# Changing an antibody Fv against an ABM domain-containing protein from Micrococcales

Target sequence: MPQPDVTVVRVVPQPGRTEAVLAVMREVVPIIHEEDGNLLYTVNVEANGDIWFVEKWASREHADRHGRESSVIPILVERTTHLMQGPPEIHSLVPVPIGGAKGAL

Starting heavy (HC) and light (LC) chains, each numbered sequentially: VH: EVQLQQSGAELVKPGASVKLSCTASGFTYRYEFNHWVKQRPEQGLEWIGRIFLSRGITKYDPKFQGKATITADTSSNSAYLQLSSLTSEDTAVYYCSRGGWVNILAYWGQGTLVTVSA VL: DIQMTQSPSSLSASLGGKVTITCKASQDIERNLAWYQHKPGKGPRLLIHYASKLQPGIPSRFSGSGSGRDYSFSISNLEPEDIATYYCLQTLSGLTFGGGTKLEIK

Here is the predicted structure of the unmutated complex.
């Protein structure tokens, strides 16, 4: 059985641009939820306006395929590249479930 | 970490063409632009162009229109720079670089030396 | 076309000292400016993005500032490993490097 992938991504919008990024995410996230192997894709905003994505994929390969082939990636890049201060911070994680359902993502 | 491995040094004749490669490994998720940068001996860095990997769309600095052709193979996570009609002005180190969602050259290869010599 | 004018083209400084390098853009680049360190035989290394934000793992003795058309980069407490050529890069429209600054430590 392939190991699930948990990926955490932080992006830093330019000042005053967080809502513009969220507007794009509202369009594409429902599409991402229909992609093969997506188990979780959430959008979270830090008080300073930074945006955090917490993602779970059925495997590393599903996450990698999303990054290479998803129809939403070109949309995200084209519509949000000019809104960002720098490159995304990306952490690929191996989940370590502890306890019951509350210890699993 | 993204790592970029570039092809080896080239010694070529004037008028020939050369194709350089750059292959990404490690965590490459969401690094959609592959850029190429030129540095002639004792000169600064010059941006040649980029490819938008998922769409294959390229953009070039006007100075390199007709000289450089950038292509990619997403299945092997590779990008290529072809230089045509080589002259002594093309003798340089050529770097590949990947930026994330932005046009910032965040990760770099080690460079490939191209020497054009009669 | 956005042009970048980087000054000085070279400089020499003492260990433990401080240096400052400037870049001036031909138009407002809205802080879309990065700084790179380049040593022979290696690919360039991104130090600072968005004019002033340090990359992870870059020592705090490197700093950047500026807005509009005028940007500065400084290295304090100079170390032998800082011998390199430094470049600014504007990323607002196209990509344009400054001419570079060769740093020597005496």
């Amino acid at each position: 059985m392939p190991q699930p992938d948990v990926t955490v991504v932080r992006v830093v919008p330019q000042p005053g641009r967080t809502e513009a990024v969220l507007a794009v995410m509202r369009e594409v996230v429902p599409i991402i939820h229909e992609e093969d192997g997506n188990l979780l894709y959430t959008v979270n905003v830090e008080a300073n306006g930074d945006i955090w994505f917490v993602e779970k994929w059925a495997s590393r390969e599903h996450a990698d395929r999303h990054g290479r082939e998803s129809s939403v990636i070109p949309i995200l890049v084209e519509r949000t590249t000019h809104l960002m201060q720098g490159p995304p911070e990306i952490h690929s994680l191996v989940p370590v479930p502890i306890g019951g359902a509350k210890g699993a993502l | 970490e993204v790592q970029l491995q570039q092809s080896g040094a080239e010694l070529v004749k004037p008028g020939a063409s050369v194709k350089l490669s750059c292959t990404a490994s490690g965590f490459t998720y969401r690094y959609e632009f592959n850029h190429w940068v030129k540095q002639r001996p004792e000169q600064g860095l010059e941006w040649i162009g980029r490819i938008f990997l998922s769409r294959g769309i390229t953009k070039y600095d006007p100075k390199f229109q007709g000289k450089a052709t950038i292509t990619a193979d997403t299945s092997s996570n590779s990008a290529y720079l072809q230089l045509s009609s080589l002259t002594s002005e093309d003798t340089a180190v050529y770097y590949c670089s990947r930026g994330g969602w932005v046009n910032i050259l965040a990760y770099w290869g080690q460079g490939t030396l191209v020497t054009v010599s009669a | 076309d956005i042009q970048m004018t980087q000054s000085p083209s070279s400089l020499s400084a003492s260990l433990g000292g401080k240096v400052t390098i400037t870049c001036k853009a031909s138009q407002d680049i809205e802080r879309n400016l990065a700084w790179y360190q380049h040593k022979p035989g290696k690919g360039p290394r991104l130090l600072i993005h968005y004019a002033s934000k340090l990359q992870p793992g870059i020592p705090s003795r490197f700093s950047g500032s500026g807005s509009g058309r005028d940007y500065s980069f400084s290295i304090s407490n100079l170390e032998p490993e800082d011998i390199a050529t430094y470049y600014c890069l504007q990323t607002l429209s196209g990509l344009t490097f400054g001419g570079g600054t060769k740093l020597e430590i005496k």

All structures and effects described here are computational predictions, and none has been checked by experiment.

## HC serine 54 to leucine

Leucine at HC position 54 was expected to reduce affinity sharply. The original serine, in CDR-H2, only grazed target Pro74. The variant could not be placed reliably on the target, so there were no new contacts to explain the loss, and the starting design remained the parent.

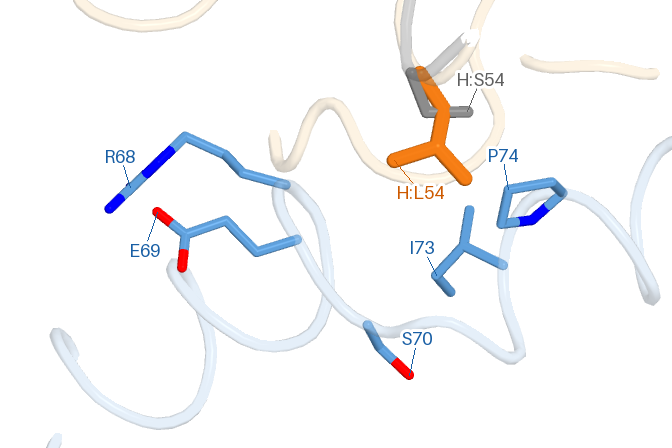
HC serine 54 to leucine, overlaid on the parent's pose near target Arg68, Ile73 and Pro74, with the old side chain gray, the new one orange and target residues blue. Here and below, any dashes link polar atoms that lie close in one sampled model; the text follows the consensus of the predictions, so the two can differ.

## HC arginine 30 to glutamate

A large drop in affinity was predicted for glutamate at this CDR-H1 position. HC Arg30 had formed a salt bridge with target Glu55 and packed against Ile90. The variant had no dependable pose, plausibly because the charge reversal turned attraction to Glu55 into repulsion.

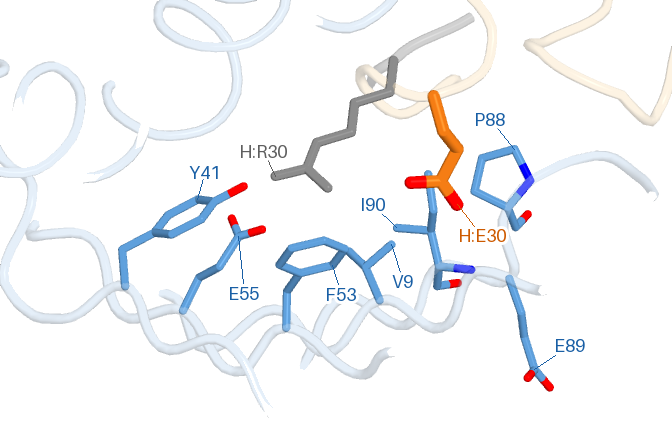
HC arginine 30 to glutamate, overlaid on the parent's pose near target Glu55 and Ile90.

## HC asparagine 34 to aspartate, serine 54 to leucine and arginine 55 to histidine

Together, these changes were expected to enhance affinity greatly. The pose shifted, and HC Leu54 now lay against target Gly67 and Arg68. HC Arg55 had contacted target Pro74 and paired with Glu78, whereas histidine packed against Arg68, Glu69 and Ile73. HC residue 34 made no steady contact in either form.

HC Phe33, Phe52 and Ile57 gained contacts with target Thr81, Ile73 and Pro74, respectively, although HC Arg30 lost its salt bridge. Broader packing along this helical surface may have outweighed the lost charge pairs. Leucine had fared badly alone, so its effect apparently depended on its companions. All three changes entered the new parent.

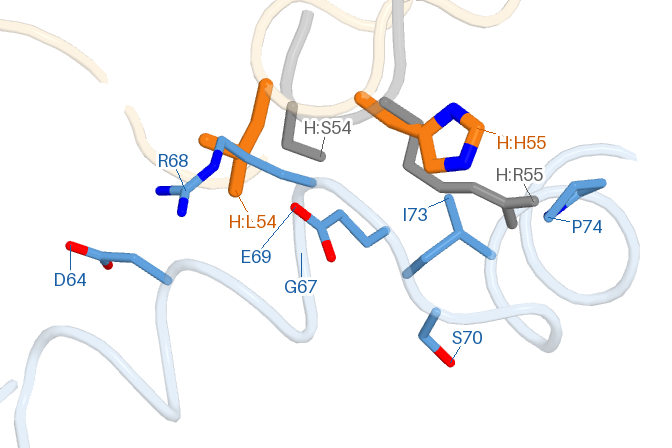
HC arginine 55 to histidine and serine 54 to leucine near target Gly67, Arg68, Glu69 and Ile73, with the old binder overlaid on the new pose.

## HC phenylalanine 33 to asparagine

Asparagine here was expected to reduce affinity substantially. In CDR-H1, HC Phe33 had covered target Val77 and Thr81, but the smaller, polar side chain just brushed Val77. Losing that hydrophobic cover probably mattered, and the return of the HC Arg30 salt bridge did not compensate.

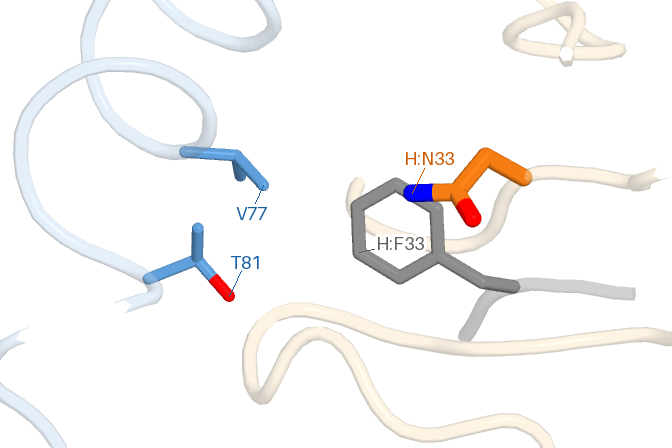
HC phenylalanine 33 to asparagine beside target Val77 and Thr81.

## HC isoleucine 104 to tryptophan and LC tyrosine 50 to lysine

Predicted affinity fell steeply with this pair. In CDR-H3, tryptophan packed against target Gln85 and Gly86, where isoleucine had only skimmed Gln85. In CDR-L2, lysine kept the tyrosine's contact with target Gln14, lost Pro15 and hydrogen-bonded to the His82 backbone. HC Val102 and Asn103 also lost contacts with target Met84 and Thr81, respectively. Neither change could be blamed individually.

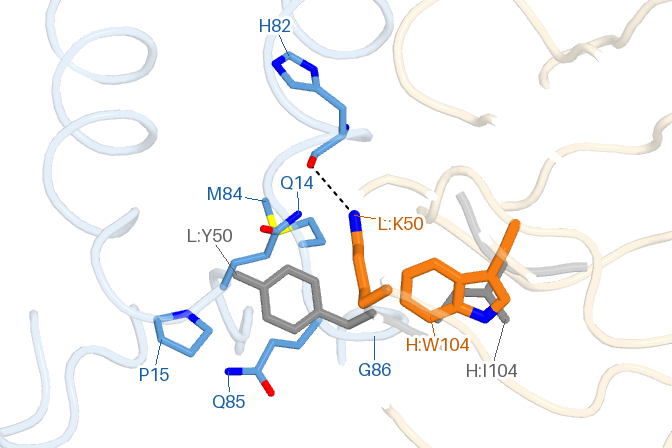
LC tyrosine 50 to lysine and HC isoleucine 104 to tryptophan near target Gln14, Pro15, His82 and Gln85.

## HC asparagine 103 to aspartate, LC glutamate 30 to aspartate and LC leucine 92 to glutamate

This combination was expected to reduce affinity markedly. HC Asp103, in CDR-H3, lacked the asparagine's hydrogen bond to target Thr81, and LC Glu92, in CDR-L3, gave up most of the leucine's packing on target His82. LC Asp30 preserved the salt bridge to target Arg17. The new charges may have been poor substitutes for close, neutral contacts.

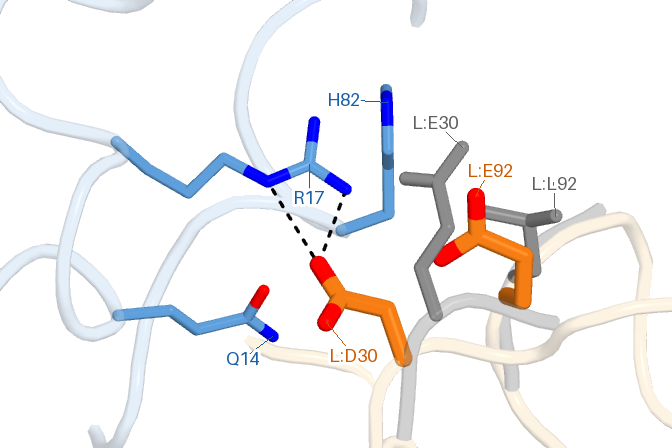
LC glutamate 30 to aspartate and leucine 92 to glutamate near target Gln14, Arg17 and His82.

## HC isoleucine 104 to tyrosine

Tyrosine at HC position 104 was expected to enhance affinity. It replaced isoleucine's glancing contact with a hydrogen bond to the backbone of target Gln85, while HC Asn103 gained packing on target His82. A longer side chain with a polar tip seemed to suit this target loop. The variant became the parent.

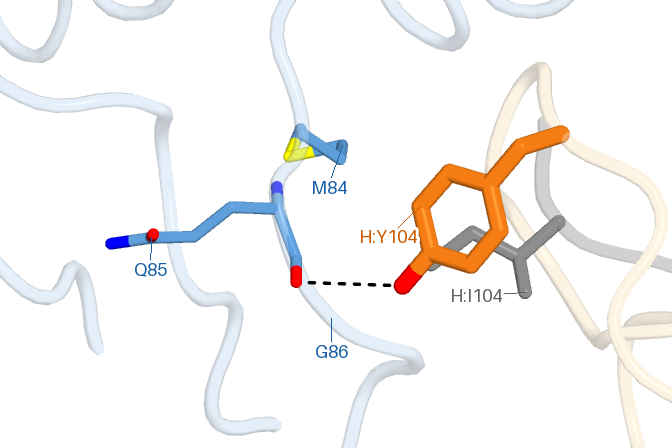
HC isoleucine 104 to tyrosine beside target Met84, Gln85 and Gly86.

## HC glycine 100 to proline and LC glutamine 55 to glutamate

The prediction for these two changes was enhanced affinity. HC Pro100 packed against target Pro87, which glycine had hardly reached, and may also have stiffened CDR-H3. LC residue 55, in CDR-L2, had no steady target contact before or after.

The pose shifted again. HC Arg30 left the like-charged target Arg60 and regained its salt bridge to target Glu55, while HC Tyr31 picked up target Ile73. Proline offered the more visible explanation, but neither change was tried alone. Both were carried into the new parent.

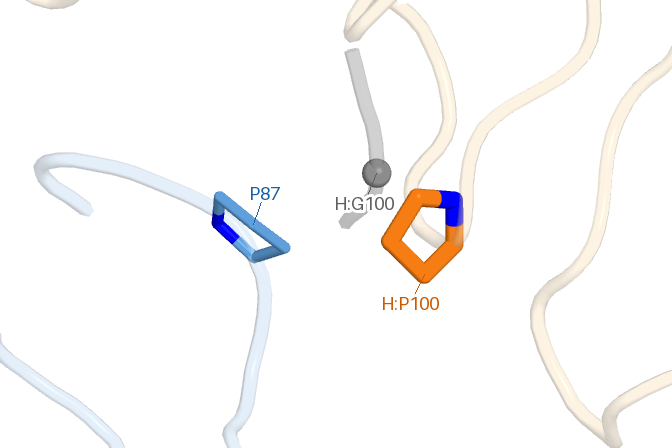
HC glycine 100 to proline beside target Pro87.

## HC arginine 30 to isoleucine

Isoleucine at HC position 30 was expected to reduce affinity severely. It kept the arginine's contact with target Gly67 but lost both the Glu55 salt bridge and the Ile90 packing. This site appeared to need a long, positively charged side chain, which a short hydrophobic one could not mimic.

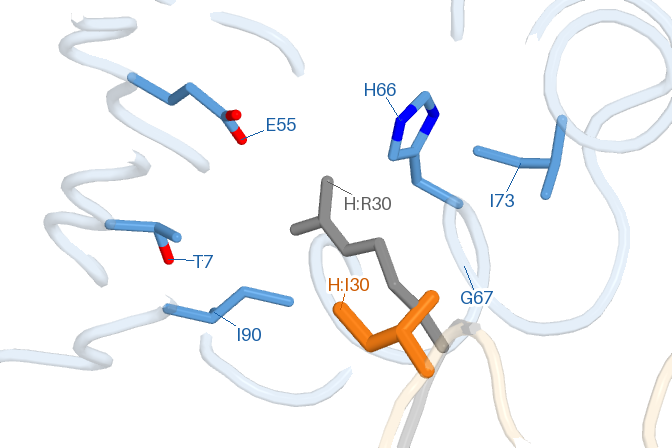
HC arginine 30 to isoleucine near target Glu55, Gly67 and Ile90.

## HC asparagine 103 to proline

Much lower affinity was predicted for this proline. It packed against target Thr81, which asparagine only brushed in the current parent. Elsewhere, however, HC Tyr31 lost target Val77, HC Phe52 lost Pro74, and HC His55 lost its hydrogen bond to the Gly67 backbone. Proline's constrained backbone may have altered how the neighboring loops met the target.

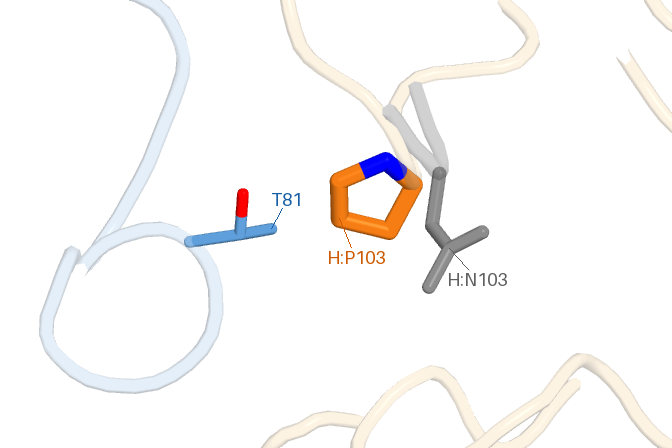
HC asparagine 103 to proline beside target Thr81.

## HC phenylalanine 33 to leucine and proline 100 to leucine

The two leucines were expected to reduce affinity. HC Leu33 lost the phenylalanine's hold on target Val77, and HC Leu100 packed on target Pro88 instead of Pro87. HC Trp101 found new contacts with target Val11, Leu76 and Thr80, but these apparently did not offset the losses, which included HC Tyr31's packing on Val77 and Pro88.

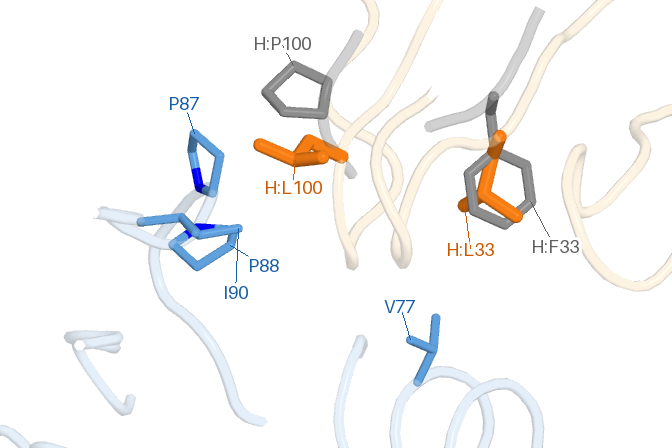
HC proline 100 to leucine and phenylalanine 33 to leucine near target Val77, Pro87 and Pro88.

## HC arginine 30 to isoleucine, asparagine 103 to proline and alanine 106 to glycine

This variant was expected to reduce affinity considerably. In a shifted pose, HC Ile30 kept none of the arginine's contacts, while HC Pro103 packed on target Thr81 and His82. HC residue 106 had no steady contact either way. HC Tyr31 and Phe52 lost packing along the target helix, and the glycine did not rescue two individually unfavorable changes.

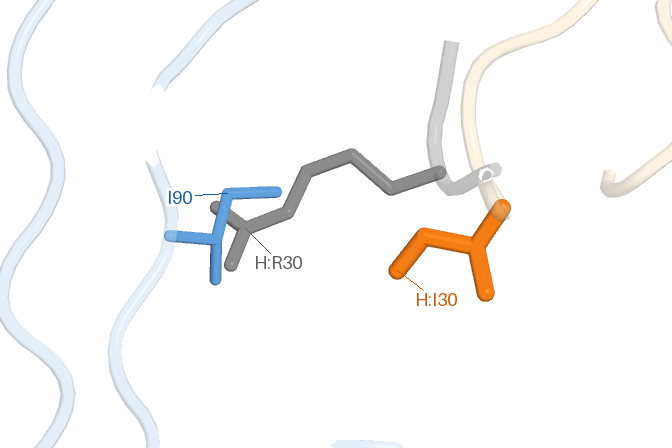
HC arginine 30 to isoleucine near target Ile90, with the old binder overlaid on the new pose.

## HC isoleucine 57 to leucine and asparagine 103 to proline

Affinity was expected to decline with this pairing. HC Leu57, in CDR-H2, packed on target Pro74 as isoleucine had, and HC Pro103 again met Thr81. HC Trp101 traded target Val77 for Met84 and Gly86, and HC Pro100 lost Pro87. The contacts did not reveal why the penalty was milder than with HC Pro103 alone.

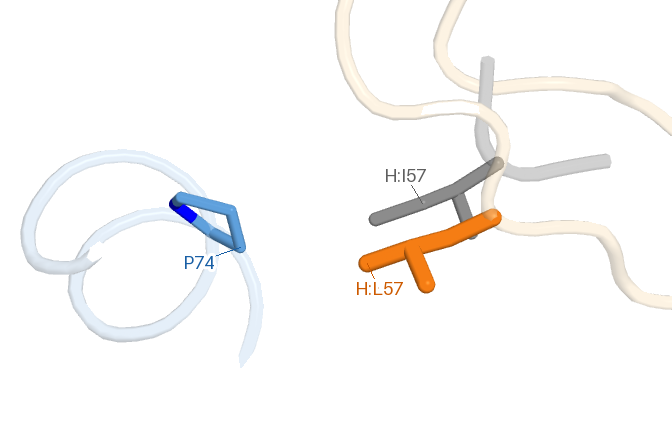
HC isoleucine 57 to leucine beside target Pro74.

## HC arginine 30 to isoleucine and asparagine 103 to proline

These changes together brought a large predicted reduction in affinity. The pose moved, leaving HC Ile30 without a salt bridge and scarcely reaching target Ile90. HC Pro103 gained packing on target Thr81 and His82, but HC Tyr31 lost Ile73 and Val77, and HC Phe52 lost Pro74. The aromatic contacts were seemingly worth more than their replacements.

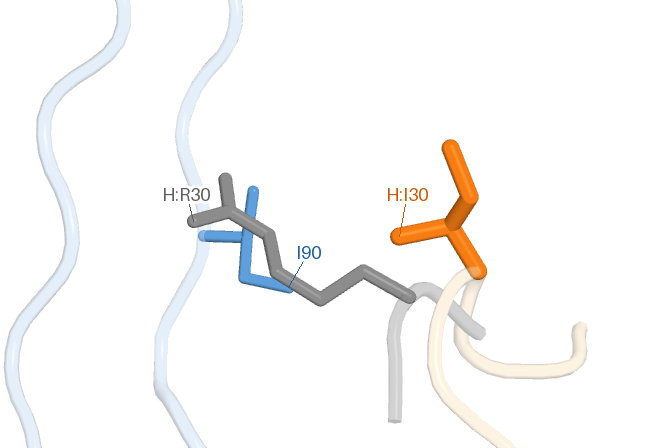
HC arginine 30 to isoleucine near target Ile90, with the old binder overlaid on the new pose.

## HC phenylalanine 33 to leucine

By itself, leucine at HC position 33 was expected to reduce affinity strongly. It made no steady contact with target Val77, suggesting that hydrophobicity was insufficient without the ring's reach. HC Tyr31 also lost target Ile90, and HC His55 moved its hydrogen bond from the backbone of target Gly67 to that of Ser70.

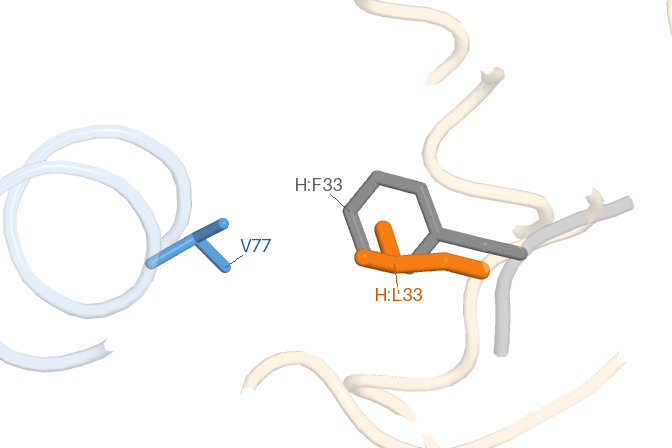
HC phenylalanine 33 to leucine beside target Val77.

## HC phenylalanine 33 to leucine, isoleucine 57 to leucine and asparagine 103 to proline

A steep fall in affinity was predicted for this set. HC Leu57 retained target Pro74 and HC Pro103 packed on Thr81, but HC Leu33 and Tyr31 both lost Val77. Weaker aromatic coverage of that valine was again a plausible cause, despite a new backbone hydrogen bond between HC Trp101 and target Thr81.

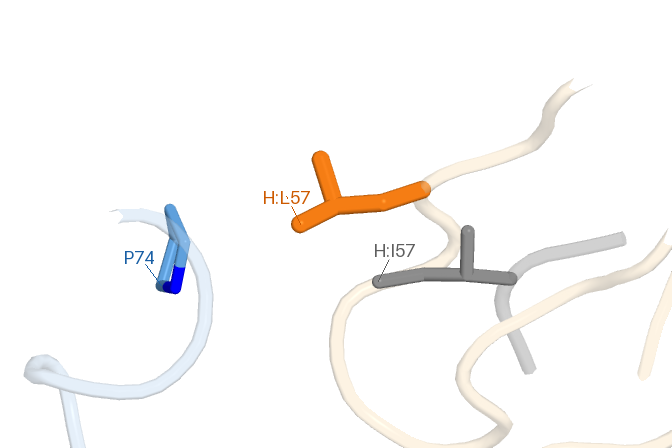
HC isoleucine 57 to leucine beside target Pro74.

## HC arginine 30 to isoleucine, glutamate 32 to tyrosine and asparagine 103 to proline

The three changes were expected to reduce affinity greatly. HC Ile30 lost all the arginine's contacts, HC Tyr32 found no steady partner, like the glutamate before it, and HC Pro103 stayed at the fringe of target Thr81. With HC Tyr31 also losing target Val77 and Pro88, the added ring apparently offered little compensation.

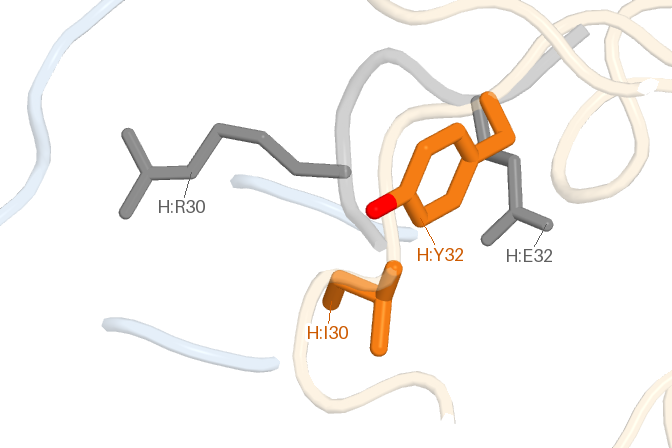
HC arginine 30 to isoleucine and glutamate 32 to tyrosine, with the old binder overlaid on the new pose and no target residue close enough to draw.

## HC phenylalanine 33 to tryptophan and LC tyrosine 50 to leucine

Expected affinity dropped sharply with these changes. HC Trp33 still packed on target Val77, while LC Leu50 kept the tyrosine's contact with target Gln85 but lost Gln14. HC Arg30 exchanged target Glu55 for Asp64 and came close to the positively charged Arg60. Either the bulkier HC ring or the lost LC ring could have unsettled the interface.

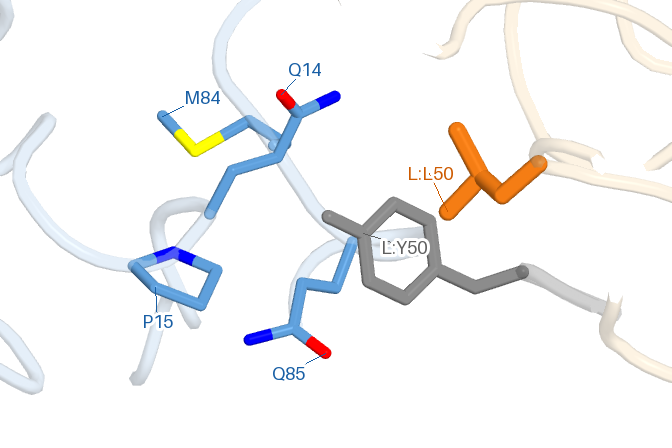
LC tyrosine 50 to leucine near target Gln14 and Gln85.

## The resulting design

The best design was the parent established by HC glycine 100 to proline and LC glutamine 55 to glutamate. It also carried HC Asp34, Leu54, His55 and Tyr104. Its interface was modelled with confidence, and it was expected to have much higher affinity than the starting design.

Final sequences: VH: EVQLQQSGAELVKPGASVKLSCTASGFTYRYEFDHWVKQRPEQGLEWIGRIFLLHGITKYDPKFQGKATITADTSSNSAYLQLSSLTSEDTAVYYCSRGPWVNYLAYWGQGTLVTVSA VL: DIQMTQSPSSLSASLGGKVTITCKASQDIERNLAWYQHKPGKGPRLLIHYASKLEPGIPSRFSGSGSGRDYSFSISNLEPEDIATYYCLQTLSGLTFGGGTKLEIK

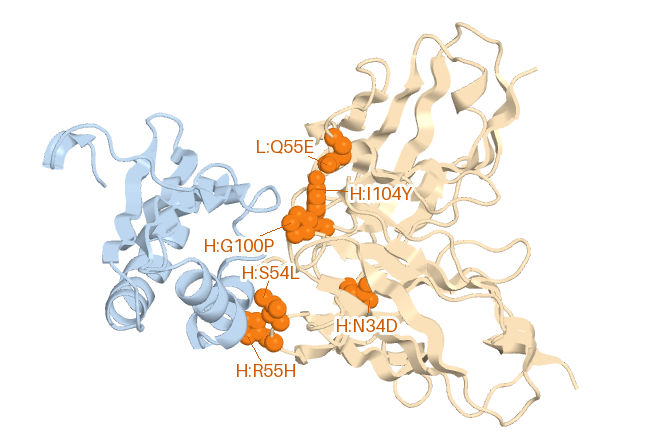
The final complex, with the target pale blue, the binder pale orange and side chains that differ from the start shown as orange spheres.

## What the predictions favored against this target

The predictions favored broad, largely aromatic packing on target Ile73, Pro74 and Val77, supplied by HC Tyr31, Phe33, Phe52 and Trp101 with help from the aliphatic Ile57 and Val102. Beside that patch, HC Leu54 and His55 fitted against target Gly67 to Glu69, though they helped only as part of a combination. A long, positive side chain at HC position 30 suited target Glu55 and Ile90.

The target loop from Gln85 to Pro88 was best matched by rings at HC Pro100, Trp101 and Tyr104, with LC Tyr50 and the hydrogen-bonding LC Lys53 meeting Gln85. Every variant that replaced LC Tyr50 or HC Asn103 fared worse, although the tyrosine was never changed alone.

The clearest things to avoid were an acidic or short hydrophobic residue at HC 30, a smaller side chain at HC 33 and proline at HC 103. A new local contact was generally not favored when it came at the expense of aromatic packing on the target helix.